The target is the Metanogen output domain-containing protein from Archaea.

Target sequence: MTKRLEKWISCIIEGLDEHVDEETRREILERCGRQCQSQSFIKKAQSIYRKSKNVDEFLDEFKKVYRQLRREGDNVYIIYPKCYCSFVNKIPHEKLSATYCNCSRGWAKALFEGVLGKSVEVIMEKSIVNGDDECKFRLVL

Starting minibinder: GLSSEERLDLIHDILHDEVMALAPKEDSSFIFNQIFADFYDAHENDEEISEEAMKELLKEVLKKIQ

Backbone model:
């Protein structure tokens, strides 16, 4: 990733923060995340789901190829110890806003909605961009 | 025979297991899946997928993990 592209991304996110209401910013980045989700990974998840008796068995099997998926009590989380997005992972945390993290929400929504065939809520509880030690999303299945 | 989708699903599991055996790092599975997505798009309509293409994918993934 070049320095020019990093600056461009930071600039457009700042522009969204300055000129666009919060709900619209979330929808824009969520849509971007849906487009970033791969057909390959949705298909792999669907294959696992077809072989599973229920959602719990699906989650237990899917964790084997999606190690960031974690169950804690009755809750299901996606936990990233670092930013894996090649577009922004080299941008200093203080130069990127949490508005961008809605892309990760969209990525996850596309995945689990593609498997379950219904709307799935994805709630951002922690973000490295906001200064947390990890990114943590809660799935409402 | 296997459809292209079924073939790619099988290849995913074979190569994922190989990557995890050779480089069992915390993010190895995630890196594999990111790179496999491009491989999938490149081969989704192919009747056959060569051993050479699979070896090149494996090499690319292992290089990225290190």
């Amino acid at each position: 990733m070049t320095k020019r592209l990093e600056k461009w991304i930071s600039c457009i996110i700042e522009g969204l923060d300055e000129h666009v209401d919060e709900e619209t910013r979330r929808e824009i980045l969520e849509r971007c995340g849906r487009q970033c989700q791969s057909q390959s990974f949705i298909k792999k998840a669907q294959s696992i789901y077809r072989k599973s008796k229920n959602v719990d068995e699906f989650l237990d099997e899917f964790k084997k190829v999606y190690r960031q998926l974690r169950r804690e009590g009755d809750n299901v989380y996606i936990i990233y110890p670092k930013c894996y997005c090649s577009f922004v992972n080299k941008i200093p945390h203080e130069k990127l806003s949490a508005t961008y993290c809605n892309c990760s929400r969209g990525w996850a929504k596309a995945l689990f909605e593609g498997v379950l065939g219904k709307s799935v809520e994805v709630i951002m509880e922690k973000s490295i961009v906001n200064g947390d030690d990890e990114c943590k999303f809660r799935l409402v299945l | 025979g296997l459809s292209s989708e079924e073939r790619l699903d099988l290849i995913h599991d074979i190569l994922h297991d190989e990557v995890m055996a050779l480089a069992p790092k915390e993010d190895s599975s995630f890196i594999f899946n990111q790179i496999f997505a491009d491989f999938y798009d490149a081969h989704e309509n192919d009747e056959e997928i060569s051993e050479e293409a699979m070896k090149e994918l494996l090499k690319e993934v292992l290089k990225k993990i290190q």

All structures and outcomes here are model predictions, untested by experiment.

## Positions 5, 13, 16 and 30

What happens when the starting binder takes Glu5→Ile, Asp13→Asn, His16→Leu and Phe30→Glu? Glu5 and Asp13 form salt bridges with target Lys43 and Lys44, His16 touches target Val65, and Phe30 contacts target Tyr66, Gln68, Tyr80, Tyr84 and Trp107.

The candidate comes out far behind in the prediction, with no reliable placement. Charge among aromatic rings and lost salt bridges may both contribute.

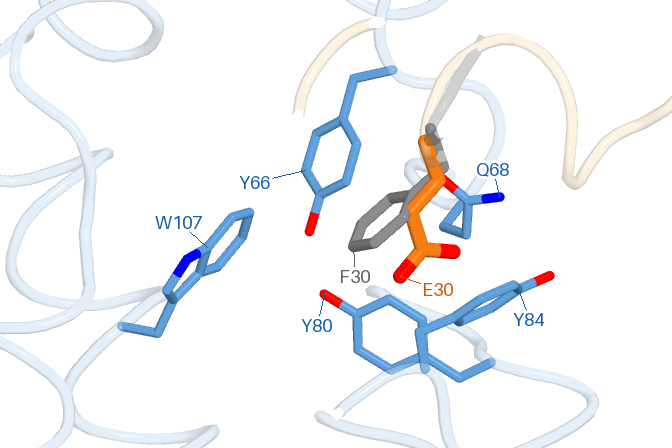
Phe30→Glu overlaid on the earlier pose near target Tyr80, Tyr84 and Trp107, with old side chain gray, new orange and target blue. The close-ups each come from a single predicted structure, whose polar contacts are dashed; only those that persist from model to model count as bonds in the text.

## Position 27

How does Asp27→Asn fare in helix 2, where the aspartate pairs with target Lys82 and touches Tyr84?

Predicted affinity falls sharply, and the docking becomes uncertain. Asparagine may give up the charge without adding compensating surface.

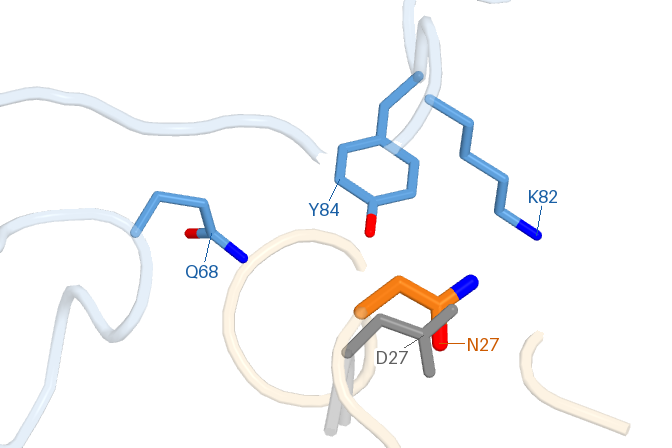
Asp27→Asn beside target Lys82 and Tyr84.

## Position 16

What does His16→Tyr do in helix 1, where histidine rests against target Val65?

It is predicted to boost binding. Tyrosine keeps that contact and hydrogen-bonds to the target's Lys64 backbone, probably thanks to its longer reach. This candidate becomes the template, the best design so far and the base for further mutations.

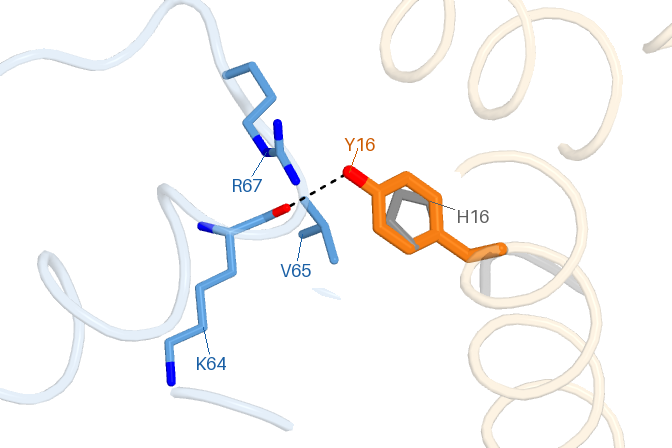
His16→Tyr beside target Lys64 and Val65.

## Positions 5, 9, 36 and 37

What about Glu5→Asp, Asp9→Lys, Phe36→His and Ala37→Gln together? Glu5 meets target Lys43 and Arg50, Asp9 bonds to target Lys44 and Ser47, and the other two graze target Ser40.

The set is predicted to be very damaging, leaving no dependable pose. Lys9 may be repelled by the target's lysines, though its effect is not isolated.

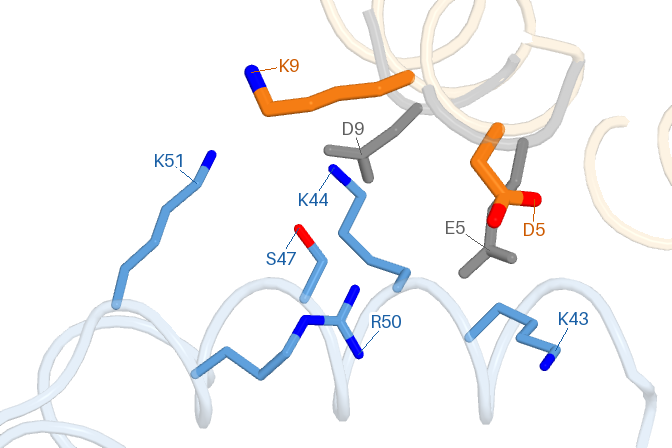
Asp9→Lys and Glu5→Asp overlaid on the template's pose near target Lys43, Lys44 and Arg50.

## Position 26

Where does Glu26→Lys lead, given that this helix 2 glutamate lies against target Pro81?

The candidate falls far behind in the prediction and cannot be placed with confidence. A positive charge may be unwelcome near target Arg70.

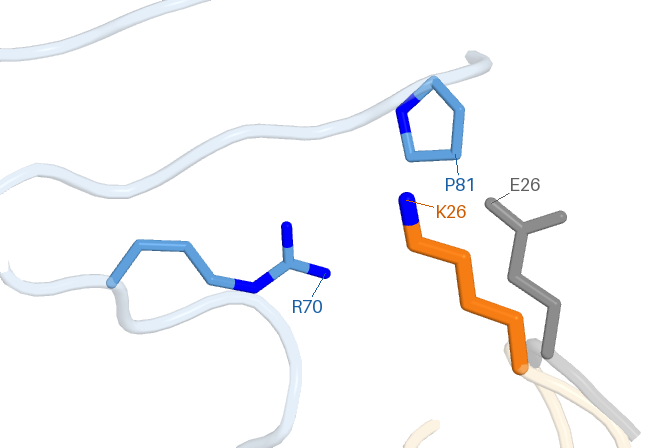
Glu26→Lys overlaid on the template's pose near target Arg70 and Pro81.

## Position 12

How does His12→Tyr compare, at a helix 1 position touching target Lys44 and Val65?

Predicted affinity rises, and this becomes the template. The larger ring keeps both partners and may cover their nonpolar surfaces better. Elsewhere, binder Asp9 gains a salt bridge to target Lys51, while binder Phe30 loses target Tyr66 and Gln68.

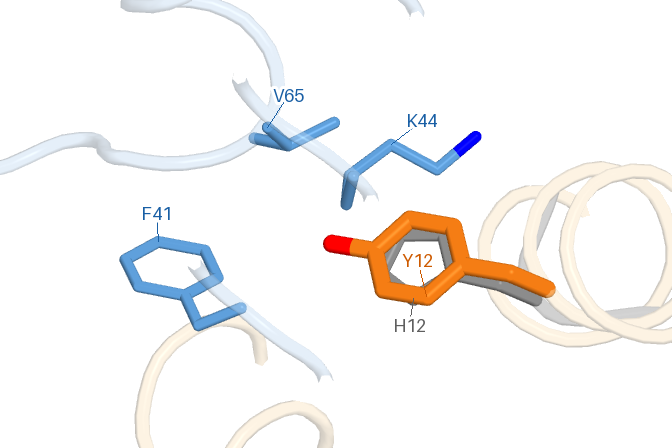
His12→Tyr beside target Lys44 and Val65.

## Positions 12, 14, 46 and 57

What follows from Tyr12→Trp, Ile14→Val, Asp46→Glu and Leu57→Phe? Only Tyr12 steadily touches the target, at Lys44 and Val65.

Together they are predicted to diminish binding. Tryptophan keeps both contacts, but binder Asp9 loses target Lys51. The cause could be ring size or altered packing within the binder.

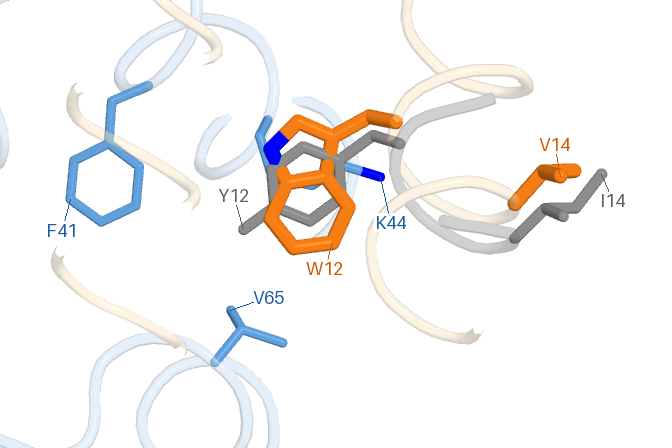
Tyr12→Trp and Ile14→Val, with target Phe41, Lys44 and Val65.

## Position 30

What is the effect of Phe30→Val, where the helix 2 ring leans on target Tyr84?

Predicted affinity drops steeply, and no clear pose emerges. Valine is hydrophobic but probably too short to replace a ring.

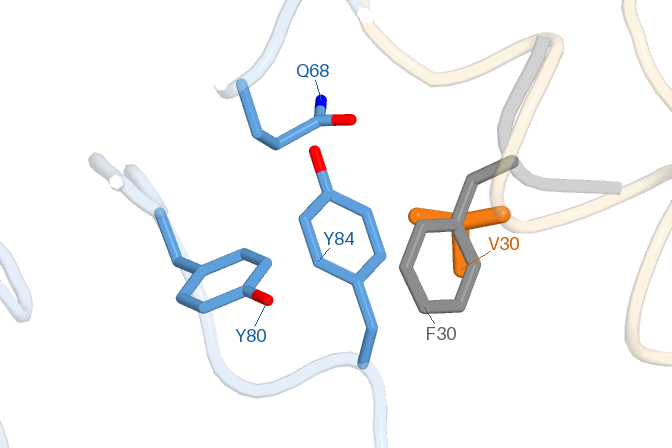
Phe30→Val near target Tyr80 and Tyr84.

## Positions 5, 20, 33 and 36

How do Glu5→Asp, Met20→Tyr, Asn33→Tyr and Phe36→Leu combine? Glu5 contacts target Lys43 and Arg50, while Met20 and Phe36 brush target Arg67 and Ser40. Asn33 touches target Phe41 and hydrogen-bonds to the Val65 backbone.

This candidate lands far behind in the prediction, its position unresolved. Replacing Asn33's compact, bonding amide with a bulky ring is one possible cause.

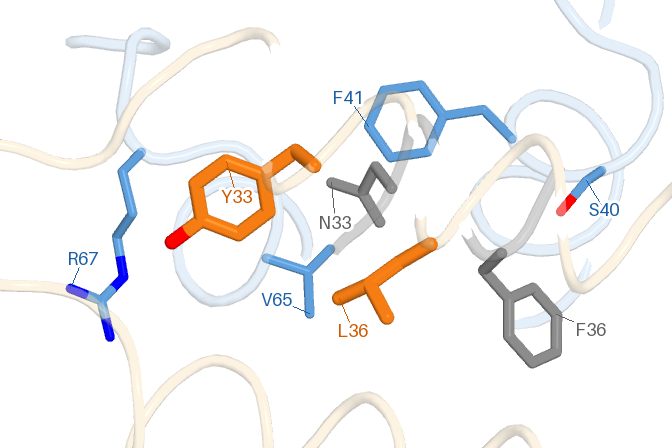
Asn33→Tyr and Phe36→Leu overlaid on the template's pose near target Ser40, Phe41 and Val65.

## Position 30 again

What if Phe30→Lys replaces the ring lying against target Tyr84?

The mutation is predicted to diminish binding greatly, with no trustworthy docking. A flexible, charged chain probably suits this aromatic patch poorly.

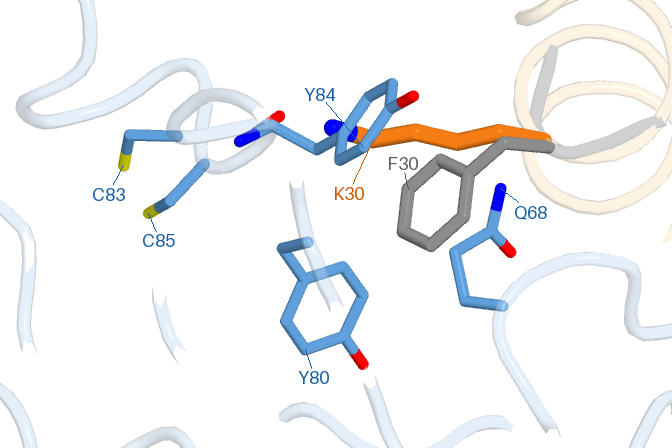
Phe30→Lys overlaid on the template's pose near target Tyr80 and Tyr84.

## A hydroxyl at position 30

And what of Phe30→Tyr, at the same contact with target Tyr84?

It is predicted to be tolerated, about level with the template, which stays. Tyrosine preserves the contact, suggesting that the ring is what matters.

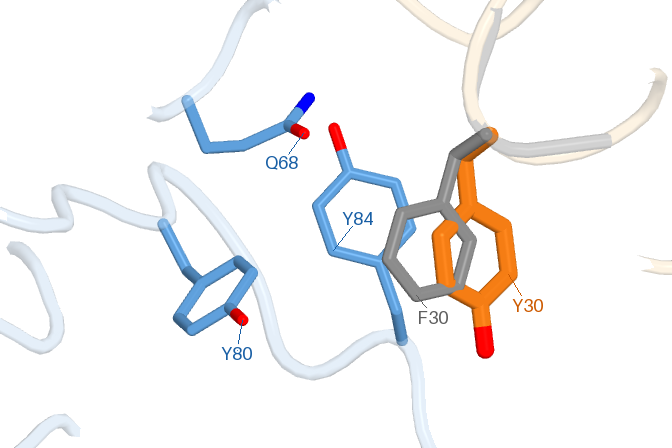
Phe30→Tyr near target Tyr80 and Tyr84.

## Positions 27, 30, 35 and 55

What comes of Asp27→Tyr, Phe30→Tyr, Ile35→Ser and Lys55→Ile? Asp27 bonds to target Lys82 and Tyr84, Phe30 touches that same tyrosine, and the others have no steady target contact.

The combination is predicted to be advantageous and becomes the template. Both new tyrosines press against target Tyr84, Tyr30 hydrogen-bonds to its backbone, and binder Glu26 gains target Arg67 and Gln68. Ring packing may offset the lost Lys82 salt bridge. Since Phe30→Tyr alone is neutral, the gain appears to need at least one of the other mutations.

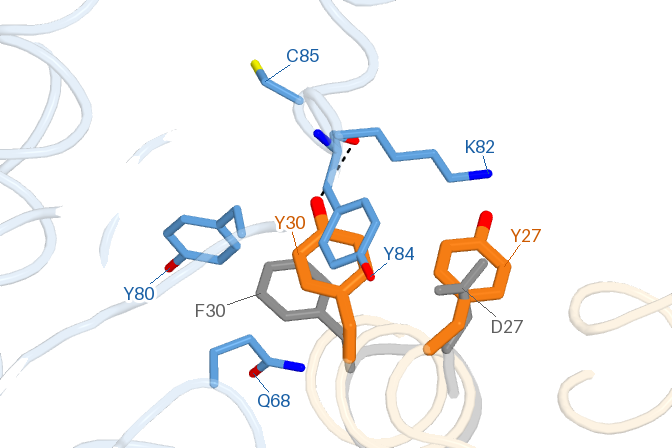
Phe30→Tyr and Asp27→Tyr near target Lys82 and Tyr84.

## Position 37

What does Ala37→Gly change, when this helix 2 alanine only skims target Ser38 and Ser40?

Predicted affinity falls a long way. Glycine still skims Ser40, but binder Glu26 loses its hydrogen bonds to target Gln68. Glycine may loosen the helix that positions these contacts.

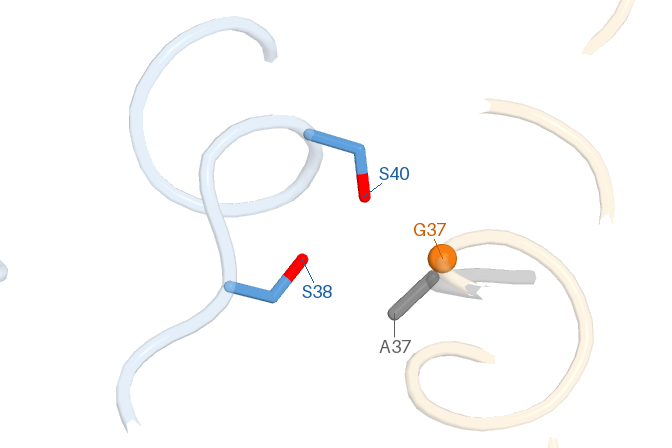
Ala37→Gly beside target Ser38 and Ser40.

## Positions 12, 16, 36 and 44

How does a candidate with Tyr12→Phe, Tyr16→Phe, Phe36→Trp and Glu44→Leu do? The tyrosines cover target Lys44, Lys64 and Val65, with Tyr16 bonding to the Lys64 backbone. Phe36 and Glu44 lightly touch target Ser40 and Gln39.

It comes out behind in the prediction. Both phenylalanines keep the packing, but the backbone hydrogen bond disappears and Leu44 makes no steady contact. The missing Tyr16 hydroxyl is a plausible contributor.

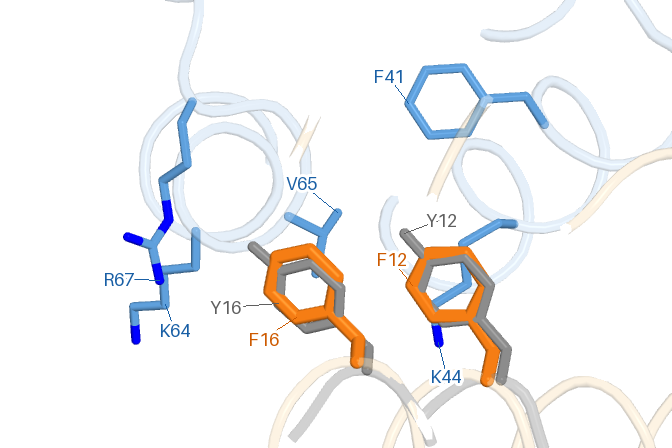
Tyr16→Phe and Tyr12→Phe near target Lys44, Lys64 and Val65.

## Position 18

What about Glu18→Ile, at a helix 1 position with no lasting target contact?

It is predicted to be severely damaging, and the binder's placement becomes doubtful. The contacts do not explain this.

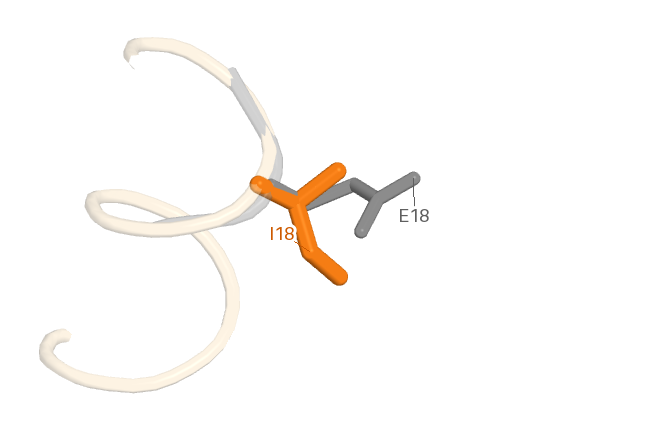
Glu18→Ile overlaid on the template's pose, with no target residue close enough to draw.

## Positions 26, 30, 36 and 40

What results from Glu26→Lys, Tyr30→Gln, Phe36→Tyr and Tyr40→Trp? Glu26 contacts target Arg67, Gln68, Pro81 and Tyr84, and Tyr30 also engages target Tyr84. Phe36 grazes target Ser40, while Tyr40 covers target Gln39 and Ser40.

Predicted affinity plunges, and the pose is unsettled. This fits the earlier losses from lysine at 26 and nonaromatic residues at 30, though the shares cannot be separated.

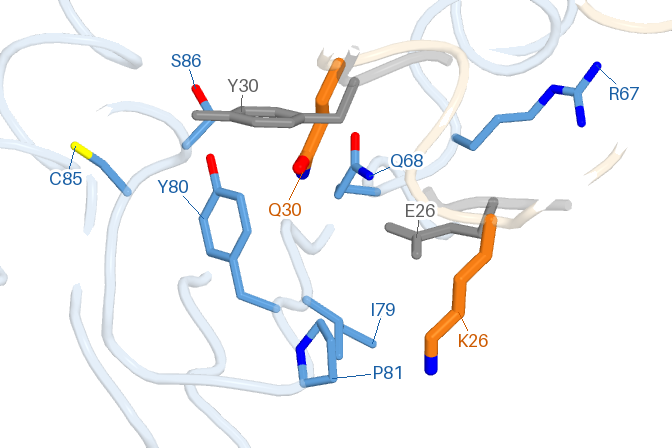
Glu26→Lys and Tyr30→Gln near target Arg67, Gln68 and Pro81.

## Position 25

How does Lys25→Gly play out in a binder loop that makes no steady target contact?

The mutation is predicted to be tolerated, with no clear gain, so the template stays. Binder Ser29 loses a hydrogen bond to target Gln68, but a loop probably accepts glycine more readily than a helix.

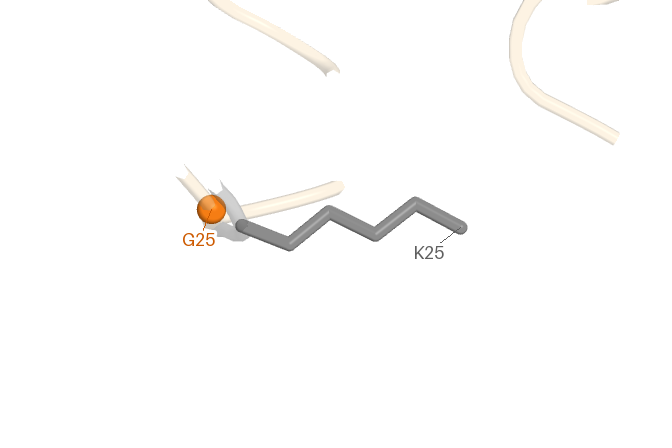
Lys25→Gly, with no target residue close enough to draw.

## Position 57

What does Leu57→Phe do alone, in helix 3 and without steady target contact?

The candidate comes out far behind in the prediction. The binder shifts, parting its Tyr16 from target Lys64 and its Glu26 from target Arg67. The larger side chain may disturb packing between the binder's helices.

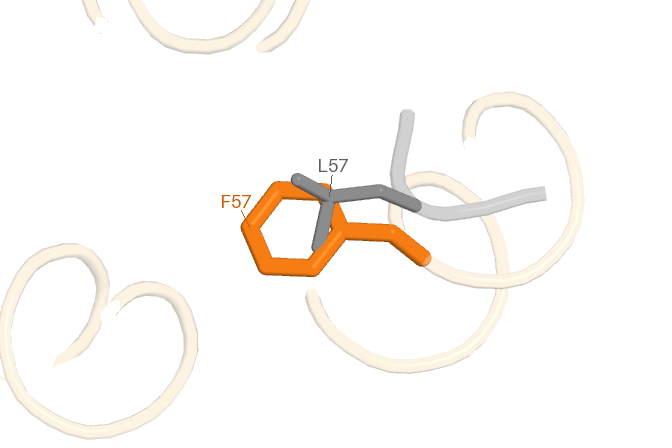
Leu57→Phe, with no target residue close enough to draw.

## What the target wants

The best design carries His12→Tyr, His16→Tyr, Asp27→Tyr, Phe30→Tyr, Ile35→Ser and Lys55→Ile. It comes out far ahead of the start in the prediction, with a confidently modelled interface.

Final sequence: GLSSEERLDLIYDILYDEVMALAPKEYSSYIFNQSFADFYDAHENDEEISEEAMIELLKEVLKKIQ

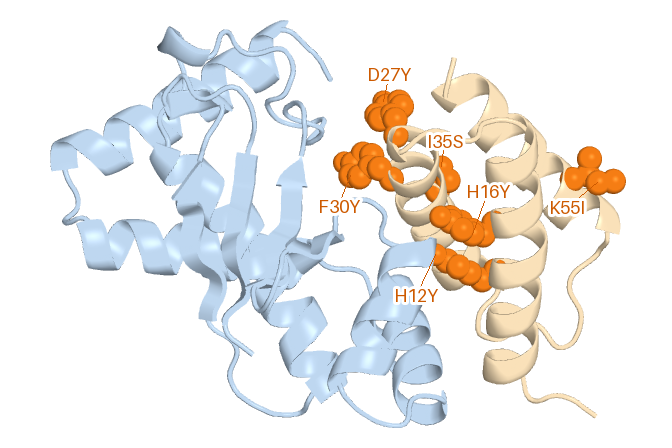
The final complex, with target pale blue, binder pale orange and mutated side chains as orange spheres.

On binder helix 1, the predictions favor tyrosines at 12 and 16 against target Lys44, Lys64 and Val65. Acidic Asp9 and Asp13 pair with target Lys44, though neither is varied alone.

On helix 2, they favor an aromatic ring at 30 against target Tyr84, joined in the best design by Tyr27. Binder Glu26 and Ser29 hydrogen-bond to target Gln68, the small amide of Asn33 reaches the target's Val65 backbone, and Tyr40 covers target Gln39 and Ser40.

The predictions disfavor lysine at 26, asparagine at 27, small or charged residues at 30, and glycine at 37. Positions without target contact matter too, as isoleucine at 18 and phenylalanine at 57 each sharply lower predicted affinity.